The target was a Nudix hydrolase domain-containing protein from Bacillales.

Target sequence: MKEWFGSAAICINENKEVLMVKGSNSESWAIPSGGIEQGETPEECCIREVKEETGYDIVIEDSLFIKETEIKGYKVKTYYFKVKKTGESAGINDPDNIIVDAGWKSLRDIQNIQHAYLEDLEILEKFLK

Starting nanobody, numbered sequentially along the chain: DVQLVESGGGLVQAGGSLGLSCAASGTRSRMNIMGWYRQAPGKQREMVATSSQSGSTDYADSAKGRFTISRDNAKNTVYLQMNSLKPEDTAVYYCNYVVLDLDGEINEYWGQGTQVTVSS

A model of the two together, with the target as the first chain:
């Protein structure tokens, strides 16, 4: 059994916009996320990935749920957190060079962009309504 | 463009040790598994060891107790320390890199292979 563990962040600003990122080889947007590393808690992973992918420092507000998916025989478990930014972005510092854009998306925006994980759209709509 | 650069192969006497390394360049994924497979002449390619980002490892029975996989996530590099080598360990060793990309697709990459020869 092949299992991957990750964390994802739902970060909403004062203007009711959610923080999203876009990869270099993709037309799709997703919330900041990534794989949990050795010795890291899901919360630490969440904070690290948001910082790397978007440049924002955040605090965890709430543990929401664990999304479980299966892709080509791999089980992917992702811890979802509600988070709050604590300042301005220091800019993208993605050592993997996967993320090429980060931005705040309104309810209207998320209804008109391509989503990497379509199942997240309904969840994000609930937070932005 | 993901590229895998393997090194460390060679000729060694039975009972000896050899270290392999493989650096993945082009990108580090959101989620990945790195590993080593090997193929002896006339045999199918078989898993030797794998390592996830979180440090979870898996070993073939033939490797347990003799081989150790490790990784340096900052360098996107995986290592295989092979001890107590036997002639039956002779094979081409391939680096393997499995990634989940931003679109939710799983992509698999292979190195060119490095020869390990264990003389009796």
């Amino acid at each position: 059994m092949k299992e991957w563990f990750g964390s994802a962040a739902i970060c909403i600003n004062e203007n009711k916009e959610v923080l999203m990122v876009k990869g270099s080889n993709s037309e799709s947007w997703a919330i900041p996320s990534g794989g949990i590393e050795q010795g890291e808690t899901p919360e630490e992973c969440c904070i690290r990935e948001v910082k790397e992918e978007t440049g924002y420092d955040i605090v965890i507000e709430d543990s929401l749920f664990i999304k479980e998916t299966e892709i080509k025989g791999y089980k992917v478990k992702t811890y979802y957190f509600k988070v709050k930014k604590t300042g301005e972005s220091a800019g993208i510092n993605d050592p993997d060079n996967i993320i090429v854009d980060a931005g705040w998306k309104s309810l209207r925006d998320i209804q008109n962009i391509q989503h990497a994980y379509l199942e997240d759209l309904e969840i994000l709509e609930k937070f932005l309504k | 463009d993901v590229q895998l650069v393997e090194s460390g192969g060679g000729l060694v006497q039975a009972g000896g040790s050899l270290g392999l390394s493989c650096a993945a360049s082009g990108t580090r994924s959101r989620m990945n598994i790195m590993g080593w497979y090997r193929q002896a002449p006339g045999k199918q390619r078989e898993m030797v060891a794998t390592s996830s980002q979180s440090g979870s490892t898996d070993y073939a029975d033939s490797a347990k107790g003799r081989f150790t996989i490790s990784r340096d996530n900052a360098k996107n590099t995986v290592y295989l320390q092979m001890n107590s080598l036997k002639p039956e360990d002779t094979a081409v060793y391939y680096c393997n890199y499995v990634v989940l990309d931003l679109d939710g697709e799983i992509n698999e990459y292979w190195g060119q292979g490095t020869q390990v020869t264990v003389s009796s």

All structures and binding outcomes described here were predicted by computation, and none was measured in an experiment.

## Trial 1: T27L+R30S

T27L+R30S, in CDR1, scored below the starting nanobody, which remained the working design. Binder Arg30 had packed against and hydrogen-bonded to target Ser33 while pairing its backbone with target Gly35. Binder Thr27 had only grazed target Asp96 and Ile98. The variant could not be placed reliably on the target, and neither substitution could be blamed individually.

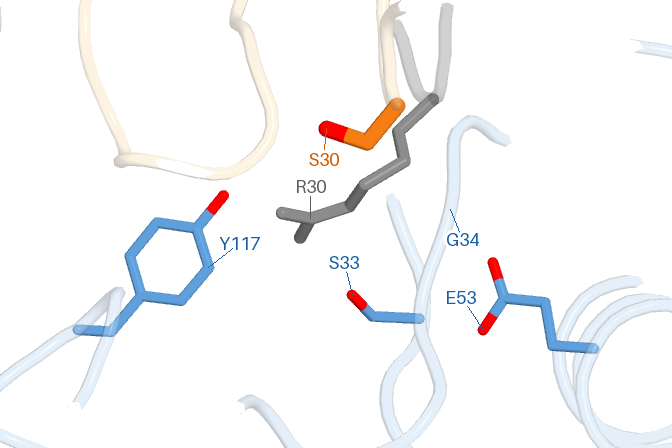
R30S, with the old side chain in gray, the new one in orange, and target Ser33, Gly34, Glu53 and Tyr117 in blue. Throughout, dashed lines are the polar contacts of just the one model drawn; the discussion ignores those that don't recur across predictions.

## Trial 2: V98T

The CDR3 substitution V98T scored level with the working design and was not kept. Valine had rested against target Trp4 and Tyr74. Threonine, similar in shape but with a hydroxyl in place of one methyl group, retained only the Trp4 contact, at no evident cost.

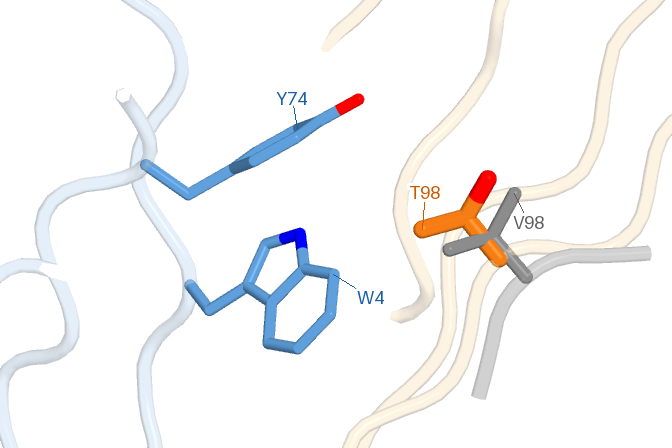
V98T beside target Trp4 and Tyr74.

## Trial 3: S54K+L102W

S54K+L102W made no appreciable difference and was set aside. In CDR2, Ser54 had brushed target Ile36, Glu37 and Gln38, whereas lysine lay against target Phe5. In CDR3, tryptophan kept the leucine's contact with target Ile99 and also reached Val21 and Gly23. Together, the larger side chains added packing without improving predicted binding.

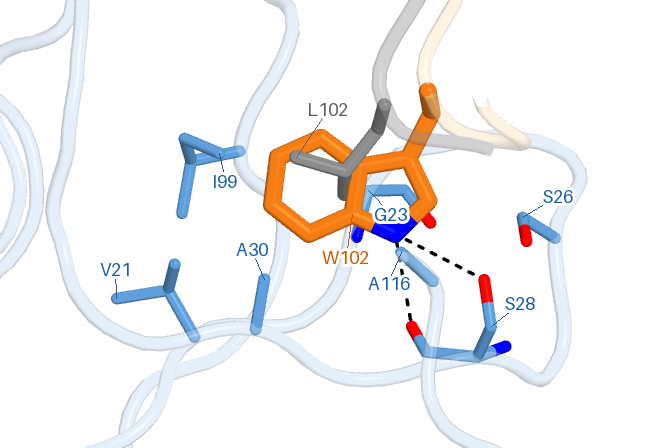
L102W with target residues including Val21, Gly23 and Ile99.

## Trial 4: R30T+I106L

With R30T+I106L, the nanobody scored below the working design, and the pair was dropped. It altered both the CDR1 residue engaging target Ser33 and Gly35 and the CDR3 isoleucine nestled among target Trp4, Ile71, Lys72 and Tyr74. No dependable binding geometry emerged, so the contacts could not explain the decline.

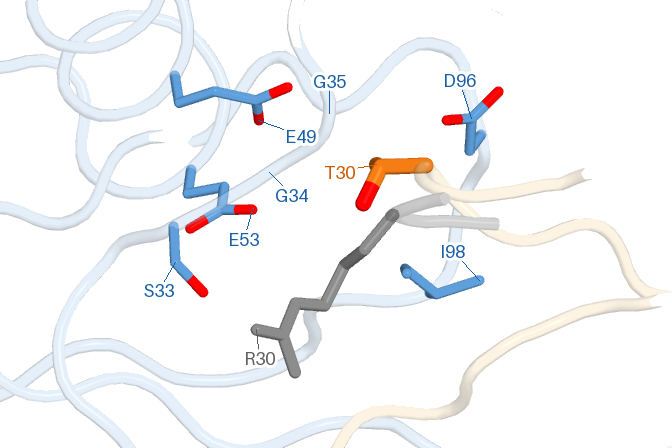
R30T with target residues including Ser33, Gly34 and Gly35.

## Trial 5: G26L+I106T

G26L+I106T scored below the working design and was discarded. Gly26, in CDR1, had made no consistent contact with the target, and the variant's position was too uncertain to assign new ones. A smaller, more polar threonine may have suited the largely nonpolar surface around target Trp4, Ile71 and Tyr74 less well than isoleucine did. Replacing a flexible glycine could also have disturbed CDR1.

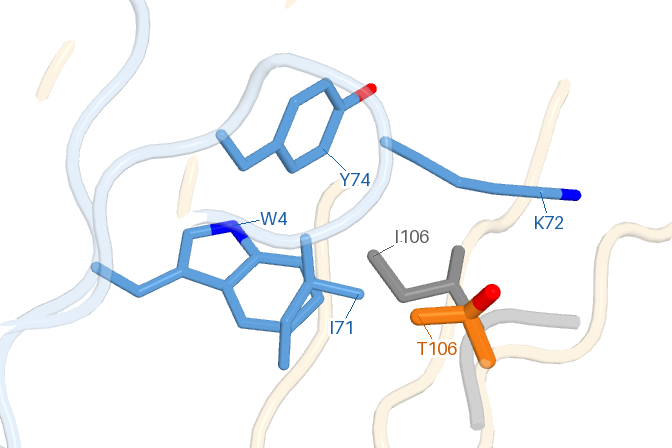
I106T with target Trp4, Ile71, Lys72 and Tyr74.

## Trial 6: G55D+I106D

The pair G55D+I106D scored below the working design, which stayed unchanged. Gly55, in CDR2, had made only glancing contact with target Gln38, and the variant had no well-defined placement. Burying a carboxylate where binder Ile106 had met the target's aromatic rings would probably be costly, because the charge must shed its water. An effect of G55D could not be excluded.

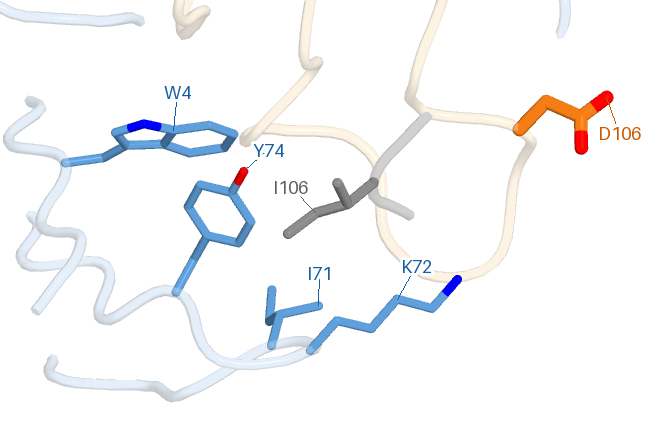
I106D, overlaid on the earlier design's pose, with target Trp4, Ile71, Lys72 and Tyr74.

## Trial 7: S29G+L102I

S29G+L102I scored above the working design and replaced it. In CDR1, glycine skimmed target Asp96 and Ile98 just as serine had. In CDR3, isoleucine preserved the packing against target Ile99 and added Lys22 and Gly23. Branching closer to the backbone may have fitted this surface better, or glycine may have eased the conformation of CDR1. The trial did not separate these possibilities.

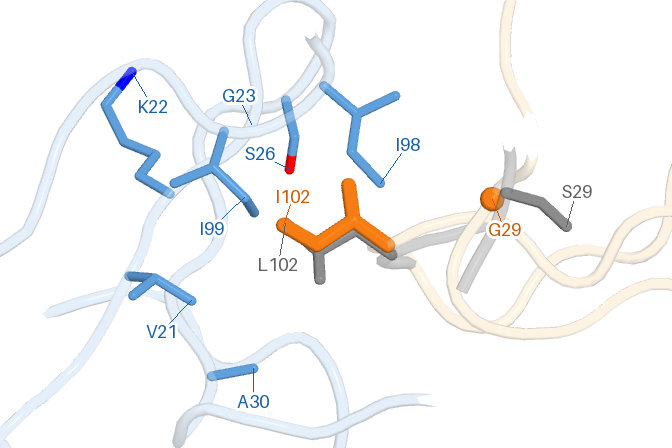
L102I and S29G with target residues including Lys22, Gly23, Ile98 and Ile99.

## Trial 8: V98I

V98I scored on a par with the working design and was not adopted. Isoleucine touched target Trp4 and Tyr74 as valine had, while a hydrogen bond from binder Tyr37 to target Lys2 disappeared. Taken with V98T, this suggested that binder position 98 tolerated several β-branched side chains.

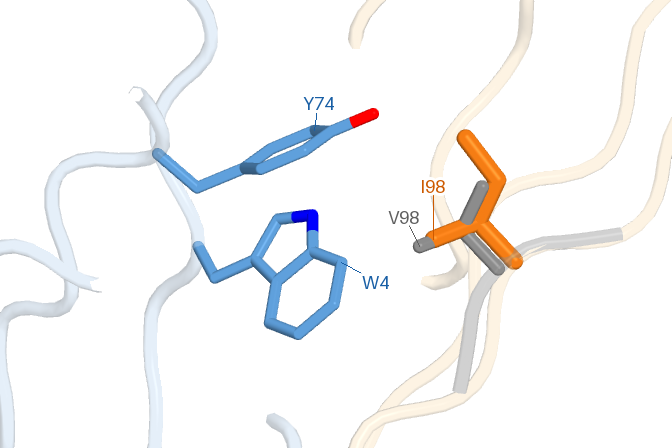
V98I beside target Trp4 and Tyr74.

## Trial 9: L100Y

After L100Y, in CDR3, the outcome was essentially unchanged, and leucine stayed. In the working design it packed against target Trp4, whereas tyrosine extended to Ile71 and Val76 as well. Nearby, binder Ile102 gained a backbone hydrogen bond to target Tyr117 but lost its contact with target Lys22. There appeared to be room for a ring, though no net benefit from one.

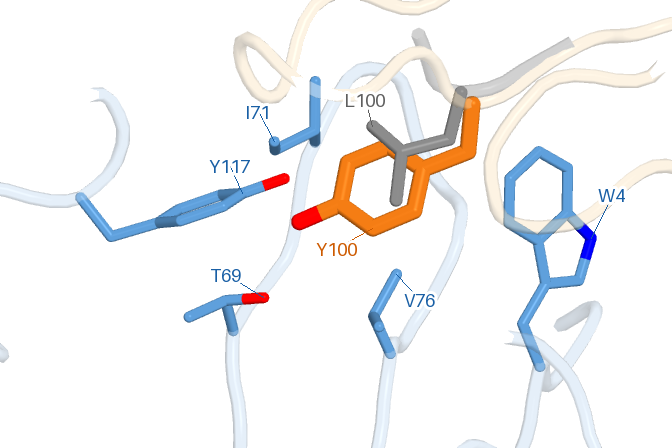
L100Y with target Trp4, Thr69, Ile71, Val76 and Tyr117.

## Trial 10: R30E+I33P

R30E+I33P, both in CDR1, scored far below the working design and was rejected. By this stage binder Arg30 formed a salt bridge with target Glu53 and hydrogen bonds to the backbone of target Ile31 and Ser33, besides its earlier contacts. Binder Ile33 lay against target Lys2, Trp4 and Tyr74.

The variant yielded no trustworthy arrangement. Glutamate might have been repelled by target Glu53, and proline, with its restricted backbone and missing amide hydrogen, might have distorted CDR1. Either or both could have been responsible.

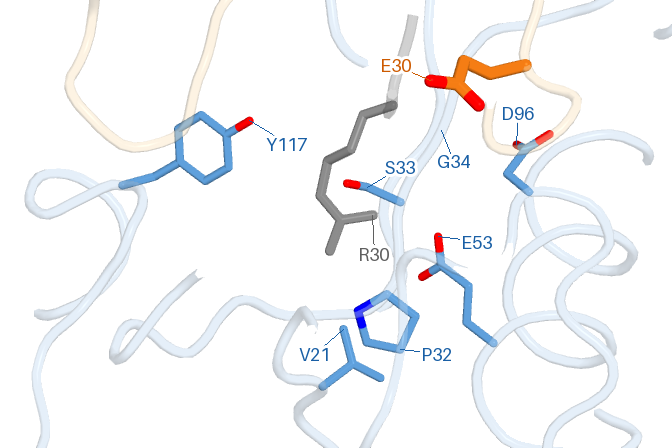
R30E, overlaid on the earlier design's pose, with target residues including Ser33, Glu53 and Asp96.

## Trial 11: S56N

S56N, in CDR2, scored about the same as the working design and was left behind. Serine had lightly touched target Phe5, and asparagine made similarly faint contact with Glu3 and Phe5. This was consistent with a position at the rim of the interface, where one small polar residue could stand in for another.

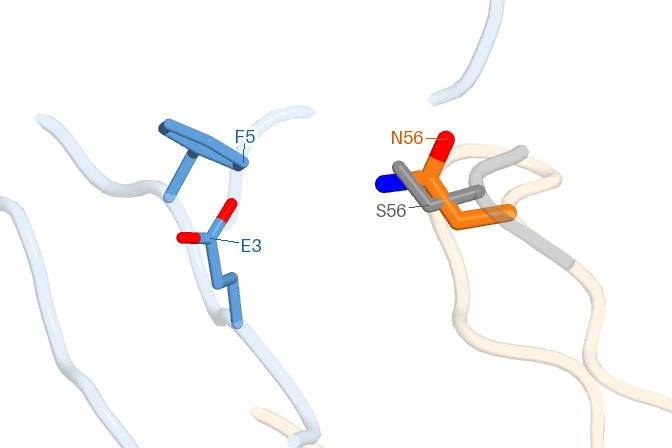
S56N near target Glu3 and Phe5.

## Trial 12: I33D+S54L

I33D+S54L scored above the working design, and both substitutions were carried forward. Aspartate gave up the isoleucine's packing against target Lys2 and Tyr74, but stayed against Trp4 and hydrogen-bonded to it. Binder Ser54 had by then made a backbone hydrogen bond with target Ile36, whereas leucine packed against both Ile36 and Phe5. Binder Tyr37 lost its hydrogen bond to target Lys2.

Either substitution could plausibly have helped. Tryptophan has a ring NH that a carboxylate can engage, and leucine offers a nonpolar partner to phenylalanine and isoleucine.

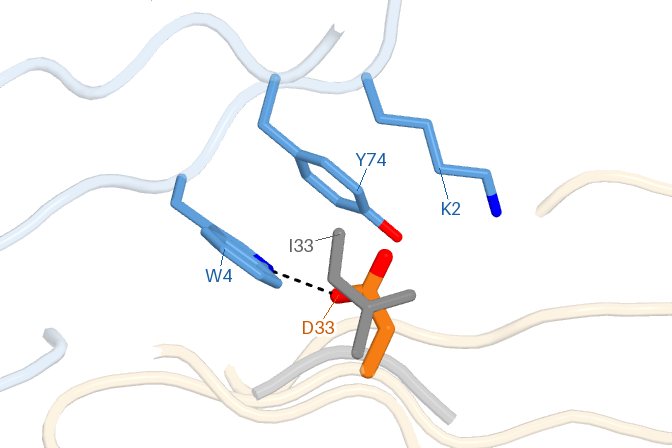
I33D with target Lys2, Trp4 and Tyr74.

## Trial 13: I106L

On its own, I106L scored level with the working design, so isoleucine was retained. Leucine met the same target residues, Trp4, Ile71, Lys72 and Tyr74. In this background, the site seemed indifferent to where an aliphatic side chain of that size branched.

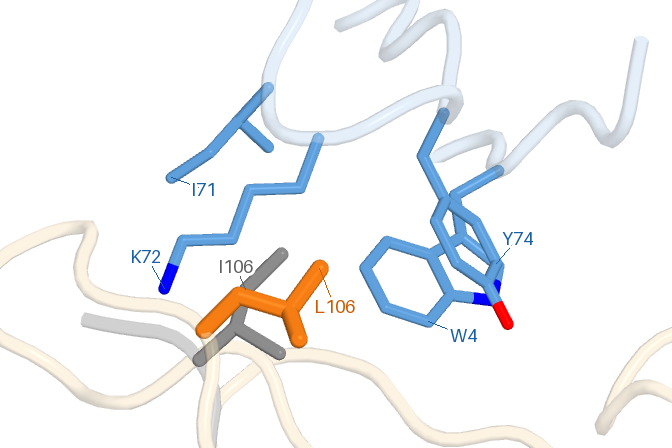
I106L among target Trp4, Ile71, Lys72 and Tyr74.

## Trial 14: R30I+N32V

The CDR1 pair R30I+N32V scored below the working design and was not kept. Of the arginine's contacts, isoleucine preserved only the backbone hydrogen bond with target Gly35. Valine lost the slight contact that Asn32 had made with target Trp4. Also gone were the salt bridge from binder Arg28 to target Asp96 and the backbone hydrogen bond from binder Gln53 to target Gln38. The disturbance apparently spread beyond the substituted sites, though its source was unresolved.

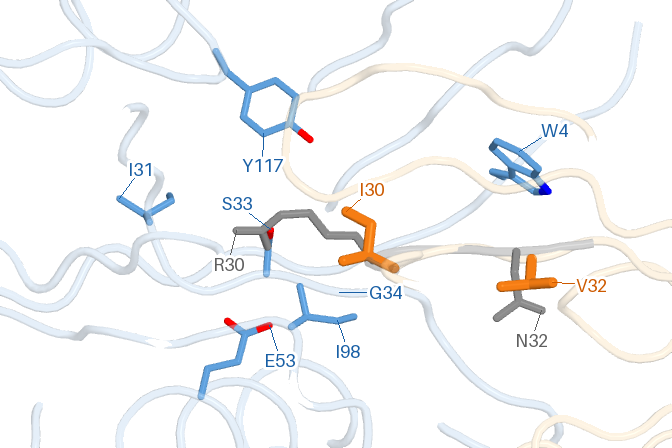
R30I and N32V with target residues including Trp4, Ser33 and Glu53.

## Trial 15: R30T

R30T alone scored above the working design and took its place. Threonine kept the backbone hydrogen bond with target Gly35 and packed against Ser33 and Gly34, while binder Met31 gained contact with target Gly6. The arginine's other hydrogen bonds and its salt bridge to target Glu53 vanished, as did the packing and salt bridge between binder Arg28 and target Asp96.

A compact residue may have let CDR1 settle against this glycine-rich stretch, outweighing the lost polar contacts. R30T had scored below the working design when paired with I106L in trial 4, so its effect apparently depended on the surrounding sequence.

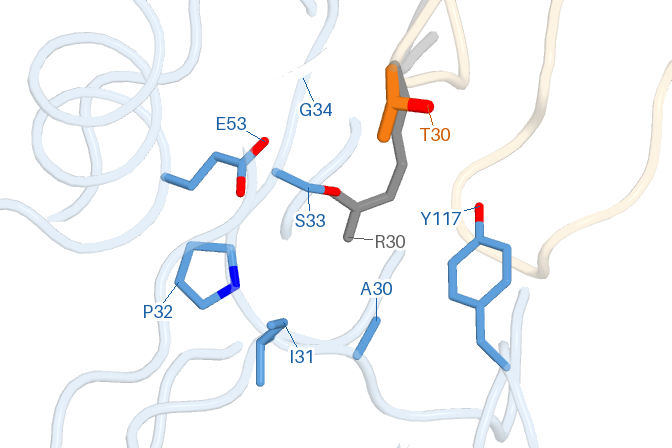
R30T with target residues including Ser33, Gly34 and Glu53.

## Trial 16: N32M+D103E

N32M+D103E scored far below the working design and was discarded. Methionine, like asparagine, scarcely reached target Trp4. In CDR3, Asp103 had only brushed target Ser26 and Ala116, whereas glutamate packed against Ser26 and hydrogen-bonded to it.

These local contacts did not explain the large drop, but others shifted too. Binder Gln53 exchanged its backbone bond with target Gln38 for contacts with Trp4 and Phe5. Binder Thr30 and Met31 lost their packing against target Ser33 and Gly6, respectively. Poorer seating of CDR1 and CDR2 may have outweighed the gains.

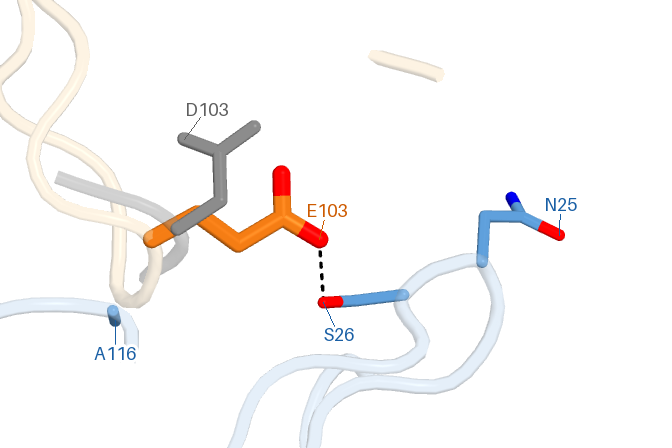
D103E with target Asn25, Ser26 and Ala116.

## The resulting design

The best design overall came from trial 15 and carried S29G+R30T+I33D+S54L+L102I. It scored far above the starting nanobody, although its interface was predicted with only moderate confidence.

Final sequence: DVQLVESGGGLVQAGGSLGLSCAASGTRGTMNDMGWYRQAPGKQREMVATSSQLGSTDYADSAKGRFTISRDNAKNTVYLQMNSLKPEDTAVYYCNYVVLDIDGEINEYWGQGTQVTVSS

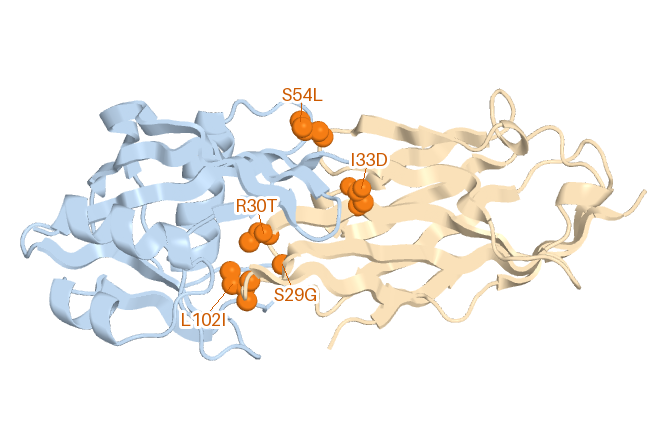
The final complex, with the target in pale blue, the binder in pale orange and the side chains that differ from the start as orange spheres.

## What the predictions favored

The predictions favored a largely nonpolar enclosure around target Trp4, built from binder Met31, Val98, Leu100 and Ile106, with Val98 and Ile106 also covering target Tyr74. Binder position 98 accepted threonine or isoleucine, 100 accepted tyrosine and 106 accepted leucine, all without gain. Binder Asp33 supplied the polar complement, hydrogen-bonding to target Trp4 and, in the final complex, forming a salt bridge with target Lys2.

Around this core, the preferred design placed binder Leu54 against target Phe5 and Ile36, and binder Ile102 against target Gly23 and Ile99. These aliphatic residues arrived with Asp33 and Gly29, respectively, so the credit belonged to each pair. Only the compact Thr30 was shown to help as a single substitution. It preserved backbone pairing with target Gly35, while binder Gln53 paired with target Gln38.

The combinations to avoid were those with threonine or aspartate at binder position 106, glutamate at 30 with proline at 33, or a hydrophobic replacement for Asn32. T27L+R30S also fared poorly, as did R30T+I106L in the starting sequence. All these cautions rested on double substitutions. Overall, the predictions favored close-fitting side chains and preserved backbone pairing, and added contacts alone did not ensure a better design.